# Designing a nanobody against a DUF2591 protein

The target is a DUF2591 domain-containing protein from Caballeronia.

Target sequence: MNVAQLSGAQLDYWVAKAEGLEAQVKHACGMDWCQVDVQYAGFIQYQPSENWHIAAPIMERQKYVVYPMPRVDGKLEWLAEAGLNPIFHGMFTDESPKVAICRLRVAEAFGHEVRE

Starting nanobody, numbered sequentially along the chain: QVQLVESGGGLVQPGGSLRLSCAASGFDSEVYRLRAMGWFRQAPGQGLEAVAAITLIAGRIYYADSVKGRFTISRDNSKNTLYLQMNSLRAEDTAVYYCAAAVLVRGYPYTLEKYWGQGTLVTVSS

The two are predicted to dock like this:
């Protein structure tokens, strides 16, 4: 799968793998979502692409540069770029800055394509 | 459309110096948003190797281990010109050097495109 096109539970799953977490994707109530195994608590929901509480520590630790860009429709699109990796492999965008951060984290760990 | 034009290649003796230049032109900051520039090289019979790069917003710089301390990347913001100062040149630095740029192209969504120059030959020999 192309990392630039990852979203939702699949993106969350690969972020969990990049972070060294034991993860699974479950289908429930007509949608997919990612869970990670937490000591003494079992599997819990893991949504770095939706949750700043998870995405922000990743951005801070990895020293990503994140900034908005104007779109033609007046909305914002966000760029995330890595600090220490070769430049042309370390830039991702999305309407959500959390998604851009997550895609960058996955690419930093696994490159621009992922396979199970 | 973005164009990249390299110059400054040539023949030099080991221990010598060269300065490569790359002029970026033909971009519009509303449509073509230049985000990074860098140098790649390809020696005869070898794959493409990243040499050095700079990001335009944060100013972060990357060097390949093989060139650290000998090569310096820099940029003239007013002219969109990228430089590579190559000092203490060695025979293994012989290659075609390519300028490259990463450009975000305005759209819905933005797309990340890469542009390449034509290459400039650097030969290091006695």
């Amino acid at each position: 799968m192309n990392v630039a096109q990852l979203s939702g539970a699949q993106l969350d799953y690969w972020v969990a793998k990049a972070e060294g977490l034991e993860a699974q994707v479950k289908h429930a109530c007509g949608m997919d979502w990612c869970q990670v195994d937490v000591q003494y608590a079992g599997f819990i929901q893991y949504q770095p692409s939706e949750n700043w509480h998870i995405a922000a520590p990743i951005m801070e630790r990895q020293k990503y540069v994140v900034y908005p860009m104007p779109r033609v429709d007046g909305k914002l699109e966000w760029l995330a770029e890595a600090g220490l990796n070769p430049i042309f492999h370390g830039m991702f965008t999305d309407e959500s800055p959390k998604v851009a951060i997550c895609r960058l984290r996955v690419a930093e760990a696994f490159g621009h394509e992922v396979r199970e | 459309q973005v164009q990249l034009v390299e110059s400054g290649g040539g023949l030099v003796q080991p221990g010598g110096s060269l300065r490569l230049s790359c002029a970026a032109s033909g971009f519009d900051s509303e449509v073509y948003r230049l985000r990074a520039m860098g140098w790649f090289r390809q020696a005869p019979g070898q794959g493409l190797e990243a040499v050095a790069a700079i990001t335009l917003i944060a100013g972060r710089i990357y060097y390949a281990d093989s060139v650290k301390g000998r090569f310096t990347i820099s940029r003239d913001n007013s002219k969109n010109t990228l430089y590579l100062q190559m000092n203490s040149l060695r025979a293994e630095d012989t290659a075609v050097y390519y300028c490259a740029a990463a450009v975000l192209v305005r759209g819905y969504p933005y797309t990340l495109e890469k542009y390449w120059g034509q290459g400039t030959l650097v030969t290091v020999s006695s």

All structures and binding outcomes here are computed predictions, not measurements.

## The CDR loops and the target's strands

The first step is R35→E + R60→K. In the binder's CDR1, R35 hydrogen-bonds to target Y67 and rests on M91, while R60 in CDR2 bonds to the backbone of target K63 and touches G83. The pair is predicted to be strongly deleterious. No reliable complex emerges, so charge reversal at 35 and loss of the arginine at 60 are both possible causes.

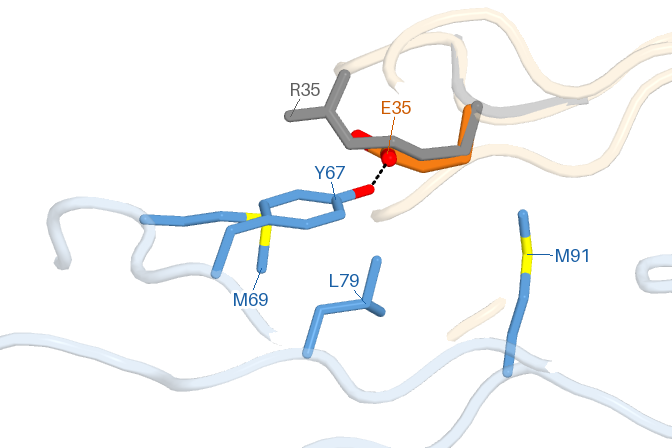
R35→E near target Y67, M69, L79 and M91, with the old side chain gray, the new one orange and target residues blue. Here and below, any dashes link polar atoms that lie close in one sampled model; the discussion ignores those that don't recur across predictions.

The starting design remains the parent, meaning the best design so far, for T55→N + Y110→P. Binder T55 touches target E81. Y110 lies against target M69, P70, R71 and E77, with hydrogen bonds to P70 and E77. This step is predicted to be deleterious, and the binding mode becomes uncertain. Proline lacks both the aromatic ring and a backbone NH, which may matter, although N55 could contribute.

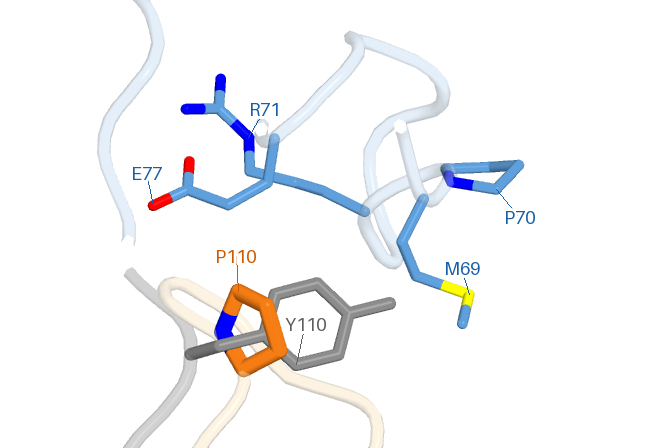
Y110→P beside target M69, P70, R71 and E77.

Next comes R35→L + A58→L, replacing the arginine on target Y67 and M91 and an alanine that only grazes target V65 and E81. The combination is predicted to be beneficial and becomes the parent. The binder shifts, setting L35 against target M69, L79 and M91, and L58 against target Y67. Binder R33 gains a hydrogen bond to the backbone of target P70, I57 reaches target M69, and R60 trades its earlier contacts for target V65. Leucines plausibly suit this largely nonpolar surface, but neither can be credited alone.

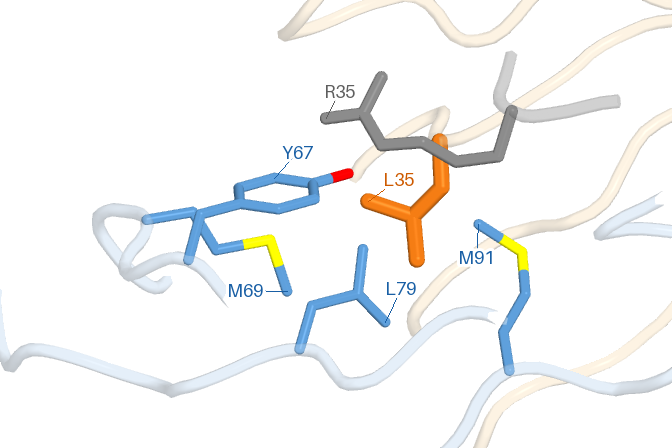
R35→L among target Y67, M69, L79 and M91.

## Around the methionine patch

In Y62→K + L112→Y, the binder gives up a tyrosine touching target N85 and a leucine touching target M91. The effect is predicted to be deleterious. With no dependable structure to inspect, the added charge and the added bulk are both candidate explanations.

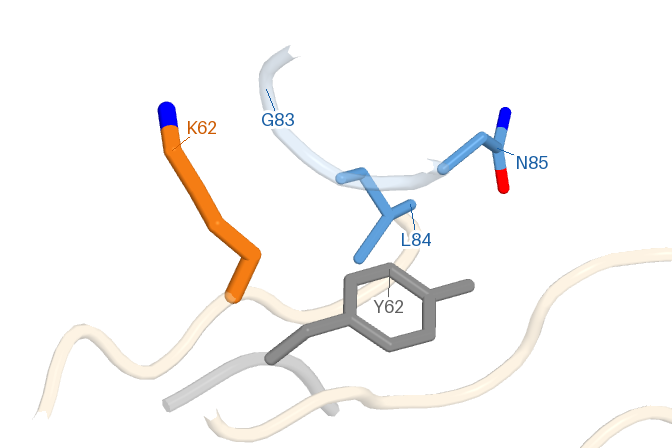
Y62→K near target G83, L84 and N85.

Y110→A removes a CDR3 ring that, in this parent, leans on target R71. The mutation is predicted to be deleterious. A110 touches target E77 instead, and binder R33 loses its bond to target P70. A methyl group is probably too small to replace the tyrosine's packing.

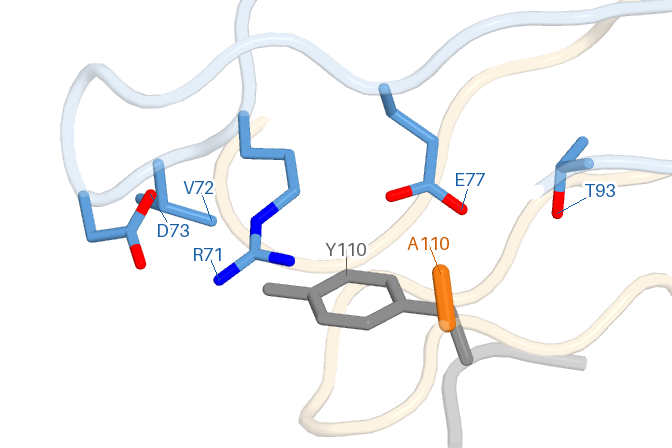
Y110→A with target R71, V72, D73 and E77.

R60→V replaces an arginine that lies against target V65, forms a salt bridge with E81 and hydrogen-bonds to the G83 backbone. This is predicted to be deleterious. V60 makes no lasting contact, though binder Y62 picks up target L84. The site appears to reward arginine's reach and positive charge, and valine has neither.

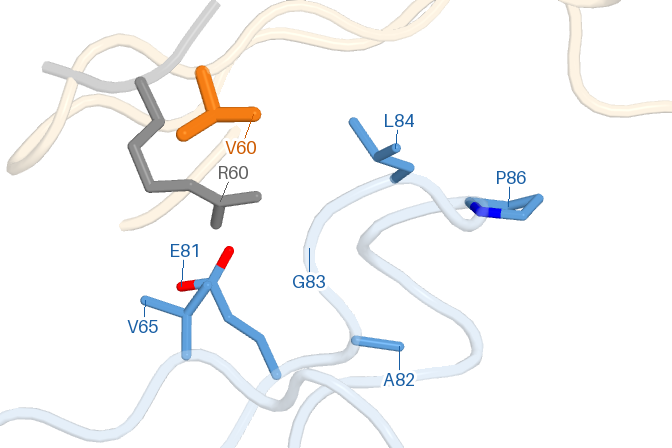
R60→V near target V65, E81, A82 and G83.

R60→W + L104→T changes the same arginine along with a CDR3 leucine that touches target M69 and E77. Together they are predicted to be strongly deleterious, and the binder cannot be placed with confidence. Tryptophan cannot form the salt bridge and threonine offers less nonpolar surface, so the losses may add up.

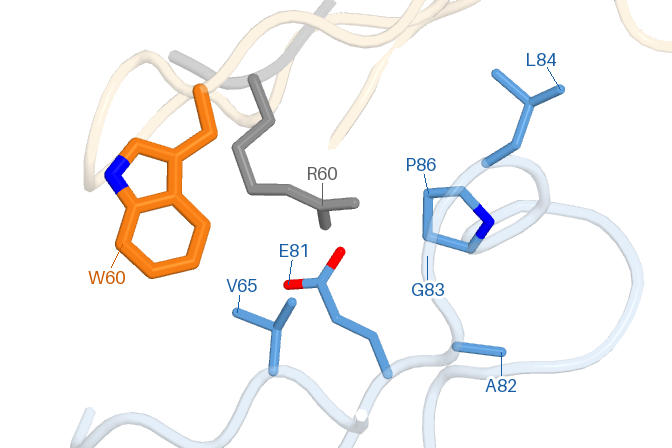
R60→W near target V65, E81, G83 and P86.

## CDR1 and CDR3 at the rim

V31→Y enlarges a CDR1 residue that just brushes target V72. The change is predicted to be neutral, and the parent is kept. Y31 finds no stable partner, which suggests that this position lies outside the working interface.

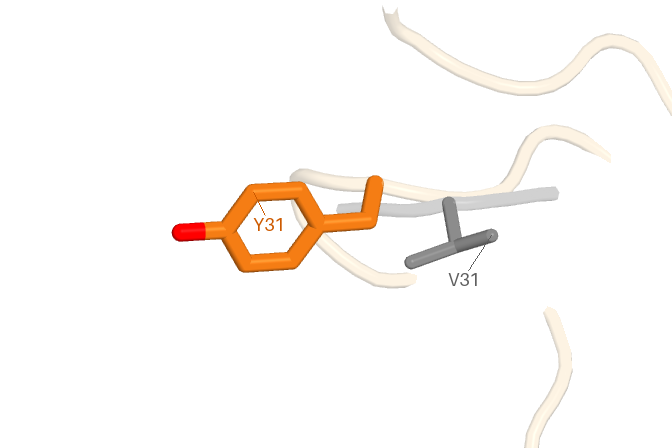
V31→Y, with no target residue close enough to draw.

Binder M37 makes only glancing contact with target I87. Its mutation, M37→I, is predicted to be deleterious. I37 is just as marginal, so direct contacts do not explain the result. Binder R33 loses its bond to target P70, perhaps because the β-branched side chain alters how CDR1 sits.

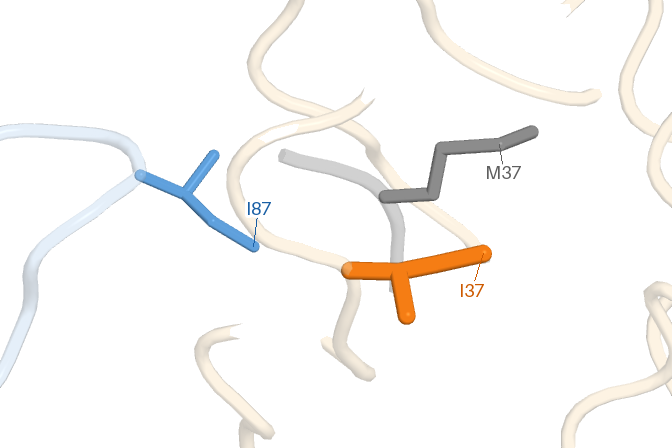
M37→I near target I87.

R106→F + L112→F puts aromatic rings at two CDR3 positions that touch target V72 and M91, respectively. The step is predicted to be neutral and is not carried forward. In a shifted pose, F106 has no steady partner and F112 meets target I87. Binder Y62, P109 and T111 gain contacts while Y110 leaves target R71, so gains and losses may cancel.

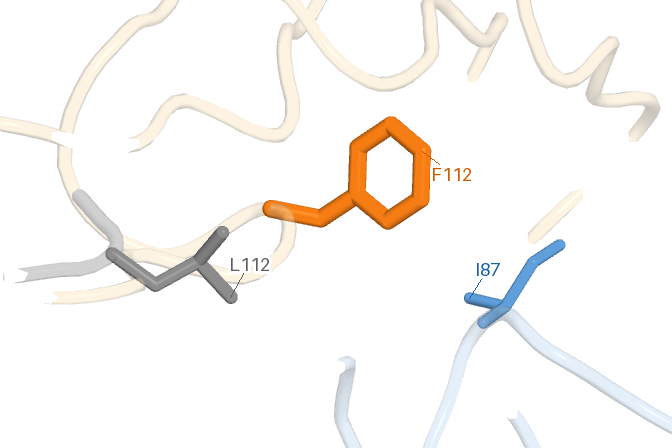
L112→F beside target I87, with the parent laid onto the new pose.

## The strand face from V65 to E81

L35→Y + R60→E alters the leucine on target M69, L79 and M91 and the arginine paired with target E81. The result is predicted to be strongly deleterious, with no trustworthy pose. Tyrosine may crowd the nonpolar patch, and glutamate would be expected to repel target E81.

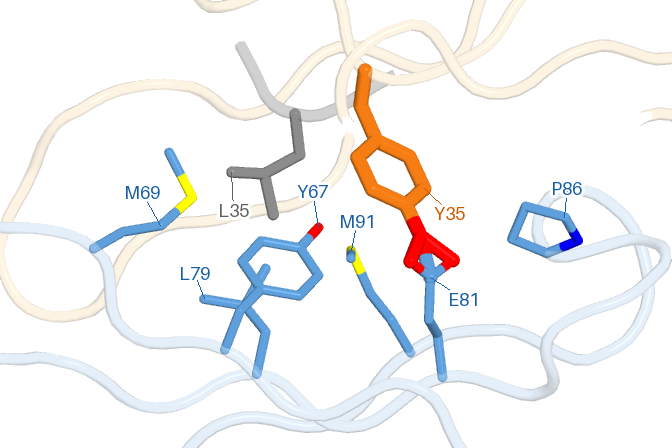
L35→Y among target Y67, M69, L79 and M91.

With L58→D + R60→K, the binder changes its contact on target Y67 and, again, its partner for target E81. These mutations are predicted to be strongly deleterious. No convincing complex forms. Aspartate is probably a poor match for an aromatic surface, and lysine keeps arginine's charge without its hydrogen-bonding geometry. Neither step containing K60 tests it alone.

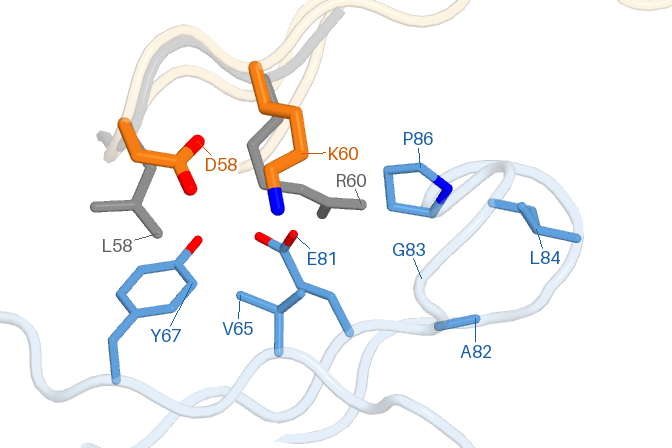
L58→D + R60→K near target V65, Y67 and E81, with the variant laid onto the parent's pose.

T55→S + L104→I changes a threonine lightly touching target E81 and the leucine on target M69 and E77. The pair is predicted to be deleterious. S55 only skims target E81 and P86, and I104 keeps target M69 but loses E77. The binder shifts and gains some contacts elsewhere, but L35 and I57 both leave target M69, and R33 loses its bond to target P70. Even conservative changes can apparently unseat neighboring residues.

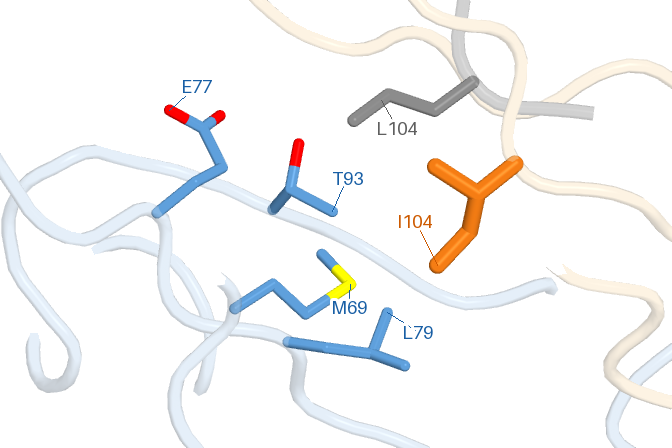
L104→I with target M69, E77, L79 and T93.

L58→F + Y110→N replaces the binder residues resting on target Y67 and R71, respectively. This combination is predicted to be neutral, so the parent stands. F58 covers target V65 and Y67, while N110 still touches target R71 and hydrogen-bonds to E77 and the backbone of M69 and P70. Binder R106 adds bonds to the target backbone too. These gains may offset the loss of the R33 bond and of L35 and I57 packing on target M69.

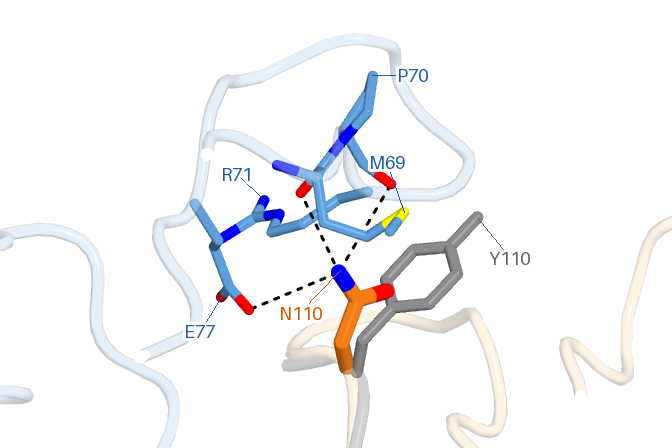
Y110→N with target M69, P70, R71 and E77, the parent laid onto the new pose.

## The target loop around I87 and F88

In L34→I + A102→K, binder L34 starts with no steady target contact and A102 scarcely reaches target M91. The step is predicted to be beneficial, and both mutations enter the parent. K102 lies against target F88 and hydrogen-bonds to the backbone of F88 and M91. Binder T55 gains target M91, and L112 gains target T93. I34 still has no steady contact, but contacts alone cannot show which mutation helps.

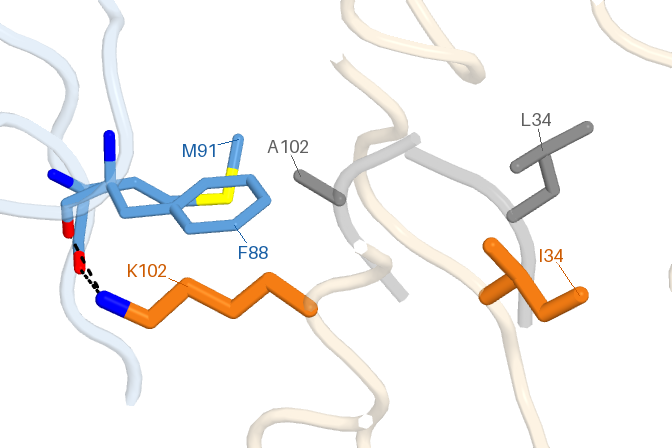
L34→I + A102→K, with target F88 and M91.

K102→A restores the alanine, removing the lysine's contacts with target F88 and M91. The reversion is predicted to be beneficial and is kept. Binder A102 and A100 now touch target I87, and A36 and A53 touch target P86, although Y62 leaves target P86 and R60 loses its bond to target G83. A small side chain may let this target loop settle closer, and avoids the cost of burying a charge. Only L34→I now distinguishes this design from the R35→L + A58→L parent, so it accounts for the predicted gain between them, presumably by shaping CDR1.

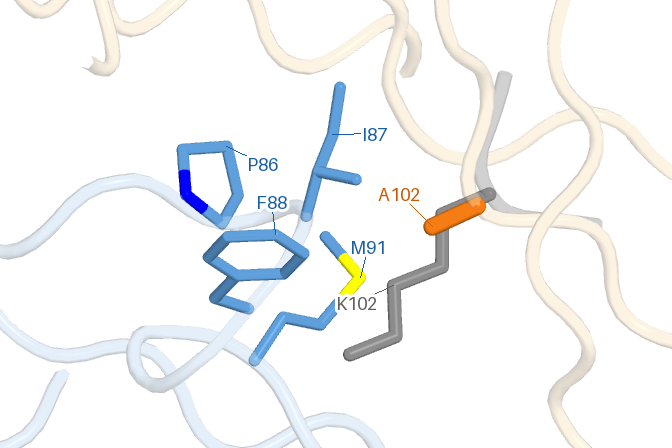
K102→A near target P86, I87, F88 and M91.

## The whole interface

The best design carries L34→I + R35→L + A58→L. It is predicted to be far better than the start, and its interface is modelled with moderate confidence.

Final sequence: QVQLVESGGGLVQPGGSLRLSCAASGFDSEVYRILAMGWFRQAPGQGLEAVAAITLILGRIYYADSVKGRFTISRDNSKNTLYLQMNSLRAEDTAVYYCAAAVLVRGYPYTLEKYWGQGTLVTVSS

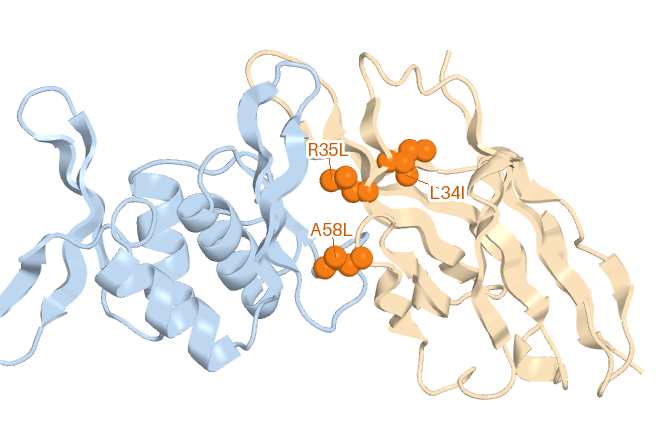
The final complex, with the target pale blue, the binder pale orange and side chains that differ from the start as orange spheres.

The predictions favor nonpolar cover for the target's strands: binder L35 on target M69, L79 and M91, with I57 and L58 on target Y67. Beside this patch they favor arginine at binder position 60, paired with target E81. Tyrosine at 110 suits target R71, although asparagine is tolerated alongside F58. Target P86 and I87 appear to prefer small neighbors, including alanine over lysine at binder position 102. Behind the contacts, the binder fares better with isoleucine at 34 and methionine at 37.

The predictions disfavor valine at 60, alanine at 110 and isoleucine at 37, and find no advantage in tyrosine at 31. Less directly, because the mutations come in pairs, they argue against charge or a large ring at 35, aspartate at 58, proline at 110, the other replacements tried for R60, and disturbing T55 or L104.